Designing a minibinder against a dienelactone hydrolase family protein

The starting design was a 63-residue minibinder that laid a strand and a helix against a dienelactone hydrolase family protein from Weeksellaceae. All structures and outcomes described here were computed, and none was measured.

Target sequence: MALPELIKKITTEYPEIDKNRIYLVGYSMGASTAQDLLNIAPETFAAIVSIAGVPNFSNLNTIRNKKIWLIHGGEDNENPYAGSEVLYKKLKGNKNLLFTTYTYLNHNNITIPFLLNDEIPKWLFGKRK

Starting design: MKIVFEIDSPNFRIGLFAEDDDGGVLQIILRKNSDDDDDDVEDDIKEARELFLKAFEYAGLSN

Here is the predicted structure of the unmutated complex.
């Protein structure tokens, strides 16, 4: 079962869906999955947001110009912050890459900032393939 | 991982949620192509945030 194949089926069944405006928002294992999906099917998604995820290094050249927002807490001991920092540095020069850090937040309370505002969907919906 | 899928909007804002053993959340947003000037992107933004919050609640991550 491949999620990119499910998305293709949906976009075929519902032609009103804009294939240039498909997005992912993931937290924890969902963020790791969002990064994996971008690496596997880089042409499917307009942008992704990865919150407290495990980075995917398998296709750096493919994602070098993709629209990615990495969000991570500096005190995250479950999915270490340093992984996201390494990915950010390896994608240096990507003008579409954001990296937002919360120095004192951990794996769980990193969710609080986006419960308080609309910044994530606001950023996403300004992006197109 | 368990996938919950829902088509729910006049504008085809489709949320697809994935549950995992560690309480991760994944939202997939597929936006409608519109030829009309009637689209209200601010309502879409608020709905997307609320769907993400609902995914947290469904997964048991919110207090």
């Amino acid at each position: 079962m491949a999620l990119p194949e499910l998305i293709k089926k949906i976009t075929t069944e519902y032609p009103e869906i804009d294939k240039n405006r498909i997005y992912l928002v993931g937290y924890s294992m969902g963020a790791s999955t969002a990064q994996d999906l971008l690496n596997i099917a880089p042409e499917t998604f307009a942008a992704i947001v990865s919150i407290a995820g495990v980075p995917n290094f398998s296709n750096l050249n493919t994602i070098r110009n993709k629209k990615i927002w990495l969000i991570h807490g500096g005190e995250d001991n479950e999915n270490p912050y340093a992984g996201s920092e390494v990915l950010y540095k390896k994608l240096k020069g990507n003008k579409n890459l954001l990296f937002t850090t919360y120095t004192y937040l951990n794996h769980n309370n990193i969710t609080i900032p986006f419960l308080l505002n609309d910044e994530i969907p606001k950023w996403l919906f300004g992006k197109r393939k | 991982m368990k996938i919950v899928f829902e088509i729910d909007s006049p504008n085809f804002r489709i949320g697809l949620f994935a549950e995992d053993d560690d309480g991760g959340v994944l939202q997939i947003i597929l936006r409608k192509n519109s030829d009309d000037d009637d689209d209200d992107v601010e309502d879409d933004i608020k709905e997307a945030r609320e769907l993400f919050l609902k995914a947290f609640e469904y997964a048991g991550l919110s207090n």

The binder's third strand ran alongside a target strand, with binder V25, Q27, I29 and R31 making backbone hydrogen bonds to target Y27, V25, Y23, R21 and D18. Binder L26, I28 and L30 met a largely nonpolar surface that included target L3, I17, I22, L24 and A34. The binder's helix covered target Y27, T111, L115, P121 and F125, and its R49 formed a salt bridge with target D118.

Each variant was made from, and compared with, the best design up to that point, called the template. All changes refer to binder residues.

1. With Q27F/D44M/A48L/F52A, the modelled interface improved. Binder F27 kept the backbone bond to target V25 and added packing against it. In the helix, M44 and L48 lay against target F125, while A52 gave up the old phenylalanine's contacts with target V25 and I51. Phenylalanine at 27 may have taken over that role, and methionine plausibly suited an aromatic neighbour better than aspartate did. No single change could be credited, and all four entered the template.

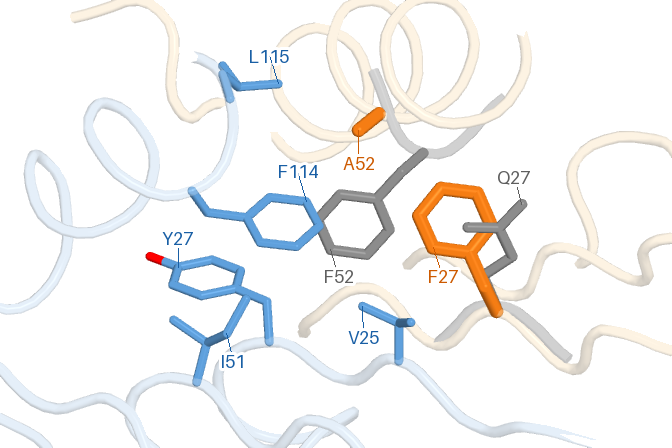
Q27F and F52A near target V25, Y27, I51, F114 and L115, with old side chains in gray, new ones in orange and target residues in blue. Each close-up shows one of several predicted models, with close polar atoms joined by dashes; some don't hold up in repeat predictions, and the text doesn't count them.

2. F27Y was predicted to bind much more weakly. The tyrosine retained both the backbone bond and the packing with target V25, although contacts with target R21, Y23 and F125 were lost elsewhere. The local contacts did not explain the penalty, but an added hydroxyl may be costly in nonpolar surroundings.

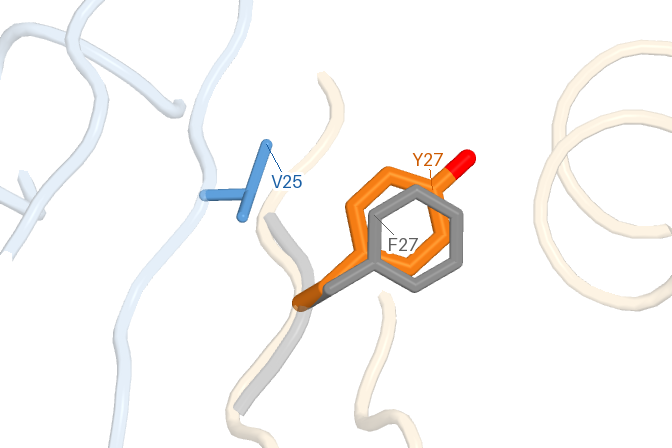
F27Y beside target V25.

3. M1S/E19V/F27E/L30K came out far behind in the prediction, and the binder could not be placed reliably. In the template, F27 had rested against target V25, and L30 against target I17 and I22. Putting charges at both nonpolar sites was a likely cause, though neither change was isolated here.

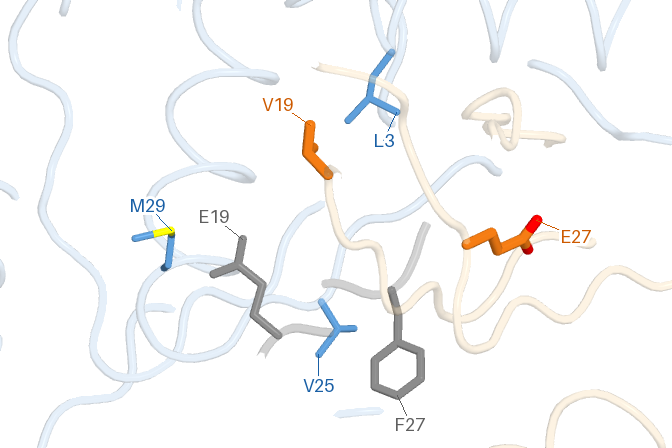
E19V and F27E near target L3, V25 and M29, with the variant laid onto the template's pose.

4. Predicted affinity was higher for E19D/R31A/D36P. Binder R31 had placed its positive charge near target R21. Alanine removed that pairing and kept the backbone bonds to target D18 and R21, at the expense of contacts with target Y23 and F125. The new loop proline also touched target R21, whereas D19 made no lasting contact. Relief of repulsion and a stiffer loop may both have helped. This variant became the template.

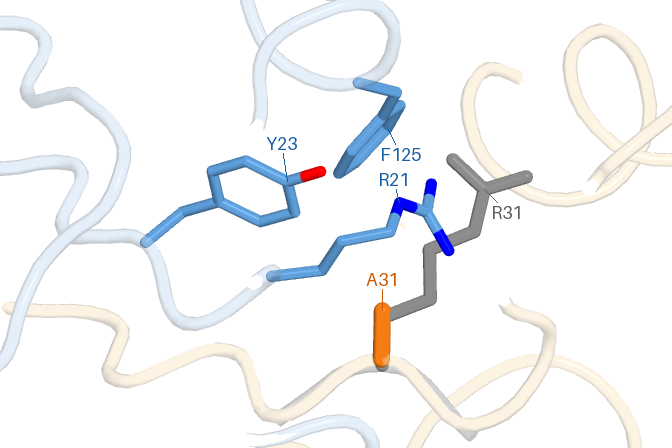
R31A with target R21, Y23 and F125.

5. The predicted effect of I29W/A31E/M44I/R49N was strongly negative, with no dependable binding arrangement. Tryptophan may have been too large for the place binder I29 had occupied against target Y23 and F125, and asparagine lacked the charge for R49's salt bridge to target D118. The individual effects could not be separated.

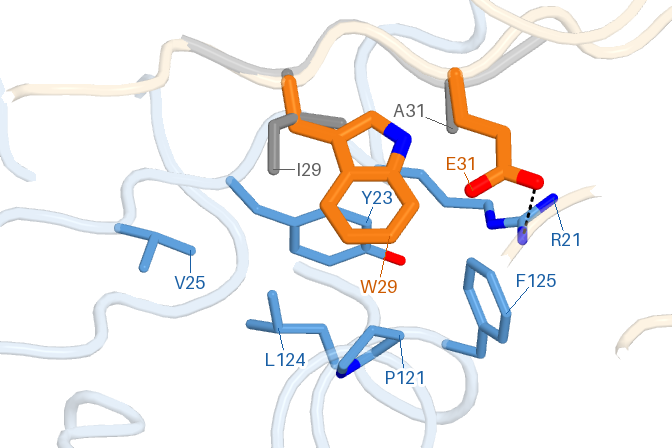
I29W and A31E among target R21, Y23, V25, P121, L124 and F125.

6. The modelled interface deteriorated with F27I/A31V/F56I. Binder I27 kept its backbone bond but no longer packed against target V25, and I56 lost the phenylalanine's contacts with target Y27 and F114. Binder V31 gained a contact with target Y23, which apparently did not compensate for the shorter reach of the two isoleucines.

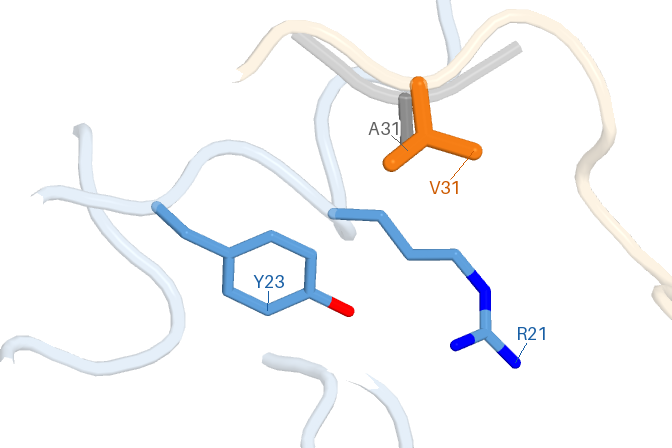
A31V beside target R21 and Y23.

7. L26M was predicted to bind more tightly. Leucine at this strand position had touched target L24, T33 and A34. Methionine gave up the first of these, kept the others and reached target G26, G30 and L37. Its longer, flexible side chain probably fitted the space left by the target's small glycine and alanine residues. The change was carried into the template.

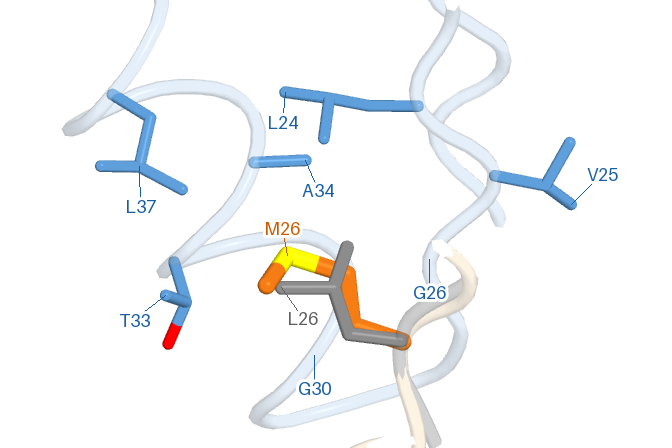
L26M among target L24, V25, G26, G30, T33, A34 and L37.

8. I45E left predicted affinity about the same, so it was not adopted. The glutamate still lay against target D118, P121 and K122, but lost target F125 and brought a like charge near D118. New packing of binder F12 against target F125, and of binder L48 against target F114 and P121, may have offset these costs.

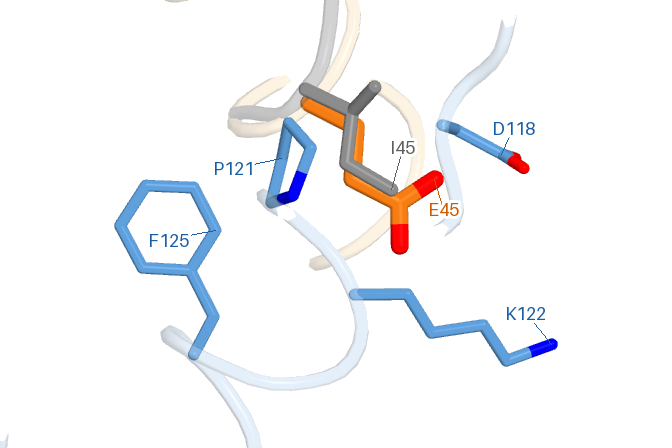
I45E with target D118, P121, K122 and F125.

9. For M1I/F17Y/D22E/A31E, predicted affinity was much lower. Binder I1 lost methionine's contact with target G30 and only grazed T33. The other changes looked harmless or helpful: Y17 added target L6, E22 stayed against target M29, and E31 formed a salt bridge with target R21 and a hydrogen bond with Y23. The contacts did not account for so large a decline, and a new salt bridge was no guarantee of a predicted gain.

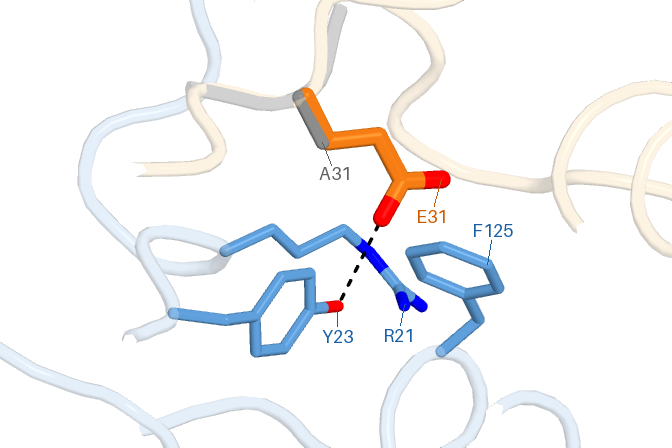
A31E with target R21, Y23 and F125.

10. F27W came out behind in the prediction. Tryptophan preserved the interactions with target V25 and also reached target F114. Since the extra contact brought no benefit, the site seemed better matched to phenylalanine's size and wholly nonpolar ring.

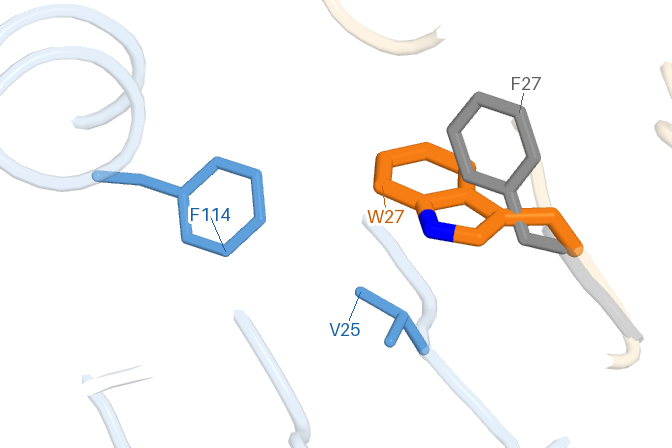
F27W with target V25 and F114.

11. With F12W, the modelled interface deteriorated sharply. On the binder's second strand, phenylalanine had only brushed target F125, and tryptophan made fuller contact, while binder M1 lost target T33. These shifts explained little, although the larger ring may have strained the binder's own packing.

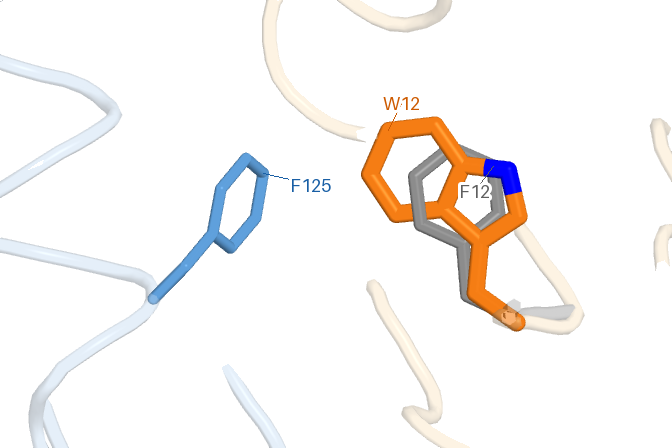
F12W beside target F125.

12. K32E/M44T/I45V/R49K was predicted to bind far more weakly. Binder K49 preserved the salt bridge to target D118, but E32 put a negative charge beside target E16 and lost a backbone-mediated hydrogen bond to target R21. The smaller T44 and V45 still touched target F125, though V45 lost target K122 and binder L48 lost F125. Repulsion and thinner helix packing could both have contributed.

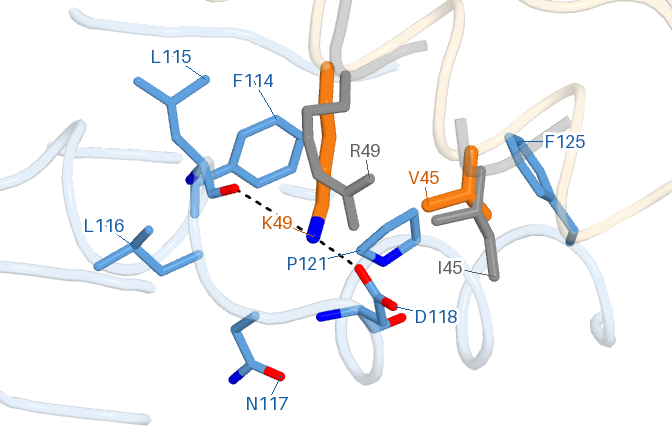
I45V and R49K near target F114, L115, L116, N117, D118, P121 and F125.

13. The predicted effect of F12Q/L53K/L61V was roughly neutral, and the template stayed. Binder Q12 skimmed target F125 as phenylalanine had, K53 retained the contact with target L115, and V61 gained one with target Y27. Positions 12 and 53 thus appeared to tolerate polar side chains, at least in this combination.

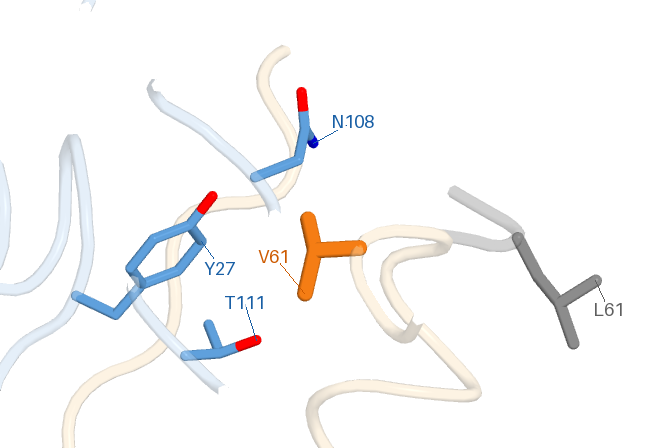
L61V near target Y27, N108 and T111, with the old binder laid onto the new pose.

14. Predicted affinity was far lower with F27E alone. The backbone bond to target V25 survived, but the side-chain packing disappeared, and a carboxylate was presumably ill suited to the nonpolar site. This change could by itself have accounted for much of the decline in variant 3.

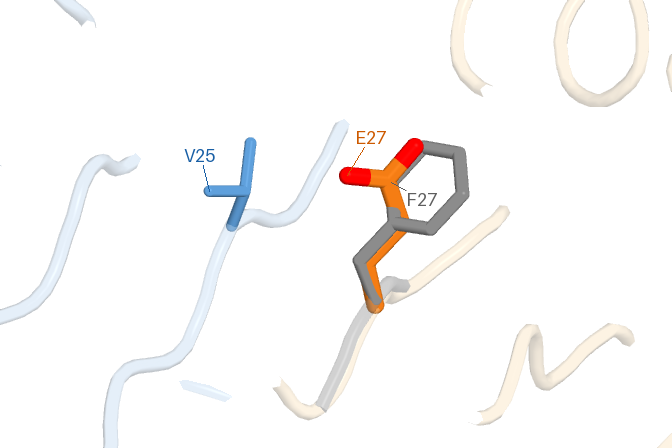
F27E beside target V25.

15. G15L/F56L/L61V came out about level in the prediction and was not kept. Binder L56 maintained phenylalanine's contacts with target Y27, T111, F114 and L115, suggesting that a ring was not essential there. Binder L15 reached target I10 and V61 reached target Y27, but binder L30 lost I10 and I28 lost target L3, so the gains may have been cancelled.

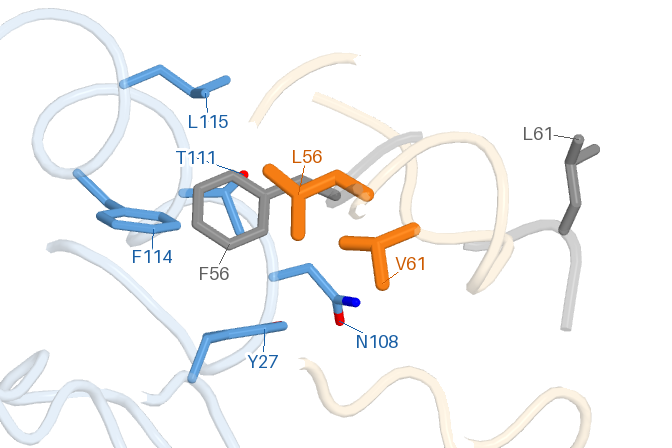
F56L and L61V near target Y27, N108, T111, F114 and L115.

16. I28Y left the modelled interface about as good as before, and the template was retained. Tyrosine kept target L3 but lost target I7 and L24. Binder L30 and M26, respectively, picked up those residues, so neighbours on the strand seemed able to cover for it.

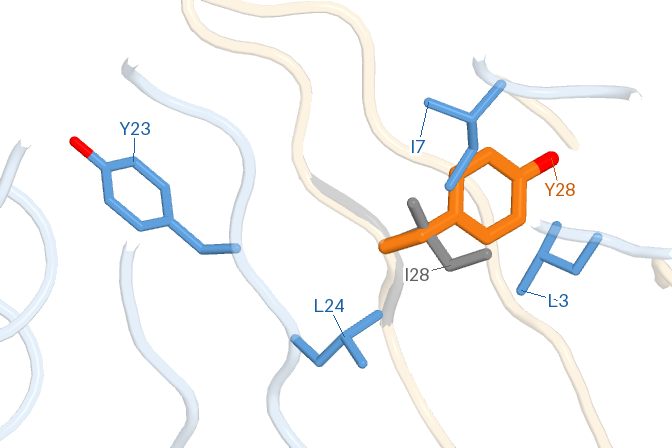
I28Y with target L3, I7, Y23 and L24.

17. F27R/I45F/L53Q had a strongly negative predicted effect. Binder R27 lost the packing against target V25, F45 touched only target P121, and Q53 left target L115. Binder I29 and L48 also lost target F125. The charge at 27 was a plausible culprit, given the result with glutamate, but the helix changes may have shared the blame.

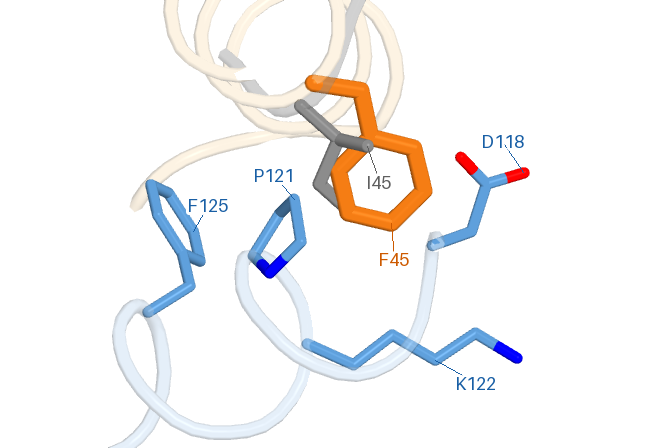
I45F with target D118, P121, K122 and F125.

18. M1N/A31R/K32Y fell far behind in the prediction. Binder N1 lost methionine's contacts with target G30 and T33. Arginine at 31 regained target Y23 and F125 but restored the like charge near target R21, while Y32 added target I17 and lost the hydrogen bond to R21. The result was consistent with an advantage for alanine at 31, without isolating it.

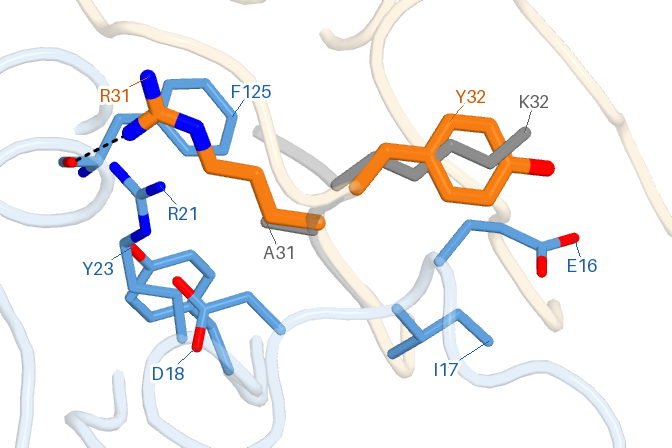
A31R and K32Y near target E16, I17, D18, R21, Y23 and F125.

19. F56Y made little difference to predicted affinity and was not adopted. Tyrosine kept target T111 but lost target Y27, F114 and L115, while binder L48 and A52 moved into contact with F114. This helix position appeared to accommodate a hydroxyl much more readily than position 27 had.

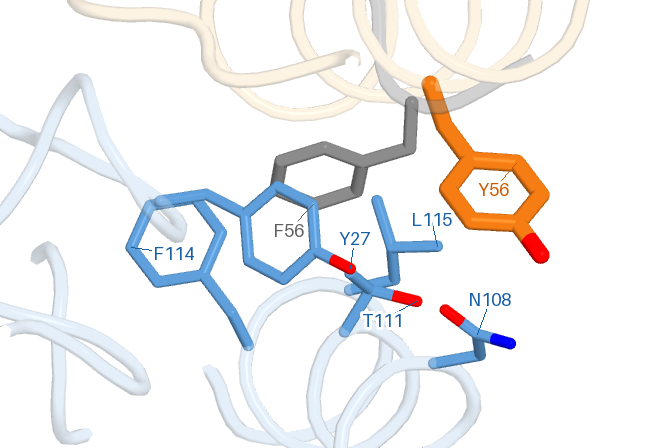
F56Y with target Y27, N108, T111, F114 and L115.

The best design overall was variant 7, carrying E19D/L26M/Q27F/R31A/D36P/D44M/A48L/F52A. It came out far ahead of the starting design in the prediction, and its interface was modelled with confidence.

Final design: MKIVFEIDSPNFRIGLFADDDDGGVMFIILAKNSDPDDDDVEDMIKELRELALKAFEYAGLSN

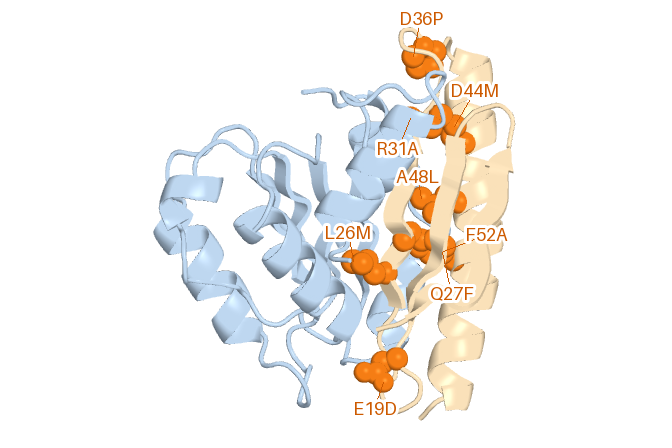
The whole final complex, with the target in pale blue, the binder in pale orange and side chains that differ from the start as orange spheres.

For this target, the predictions favored a binder strand paired through its backbone from position 25 to 31 and lined with well-fitted nonpolar side chains. The clearest preferences were methionine at 26, against target G30, A34 and L37, and phenylalanine at 27, against target V25. Binder I29 and L30 were present in every template. Alanine at 31, beside target R21, and proline at 36 were favored as part of a group.

On the helix, the predictions favored M44 and L48 against target F125, also as part of a group, and every template kept R49 opposite target D118. Positions 28, 45, 53 and 56 allowed some substitution without a predicted gain.

The changes to avoid, according to the predictions, were tyrosine, tryptophan or glutamate at 27 and tryptophan at 12. Evidence from combined changes also argued against isoleucine or arginine at 27, larger residues at 31, a charge at 30, an acid at 32 near target E16, and replacing M1.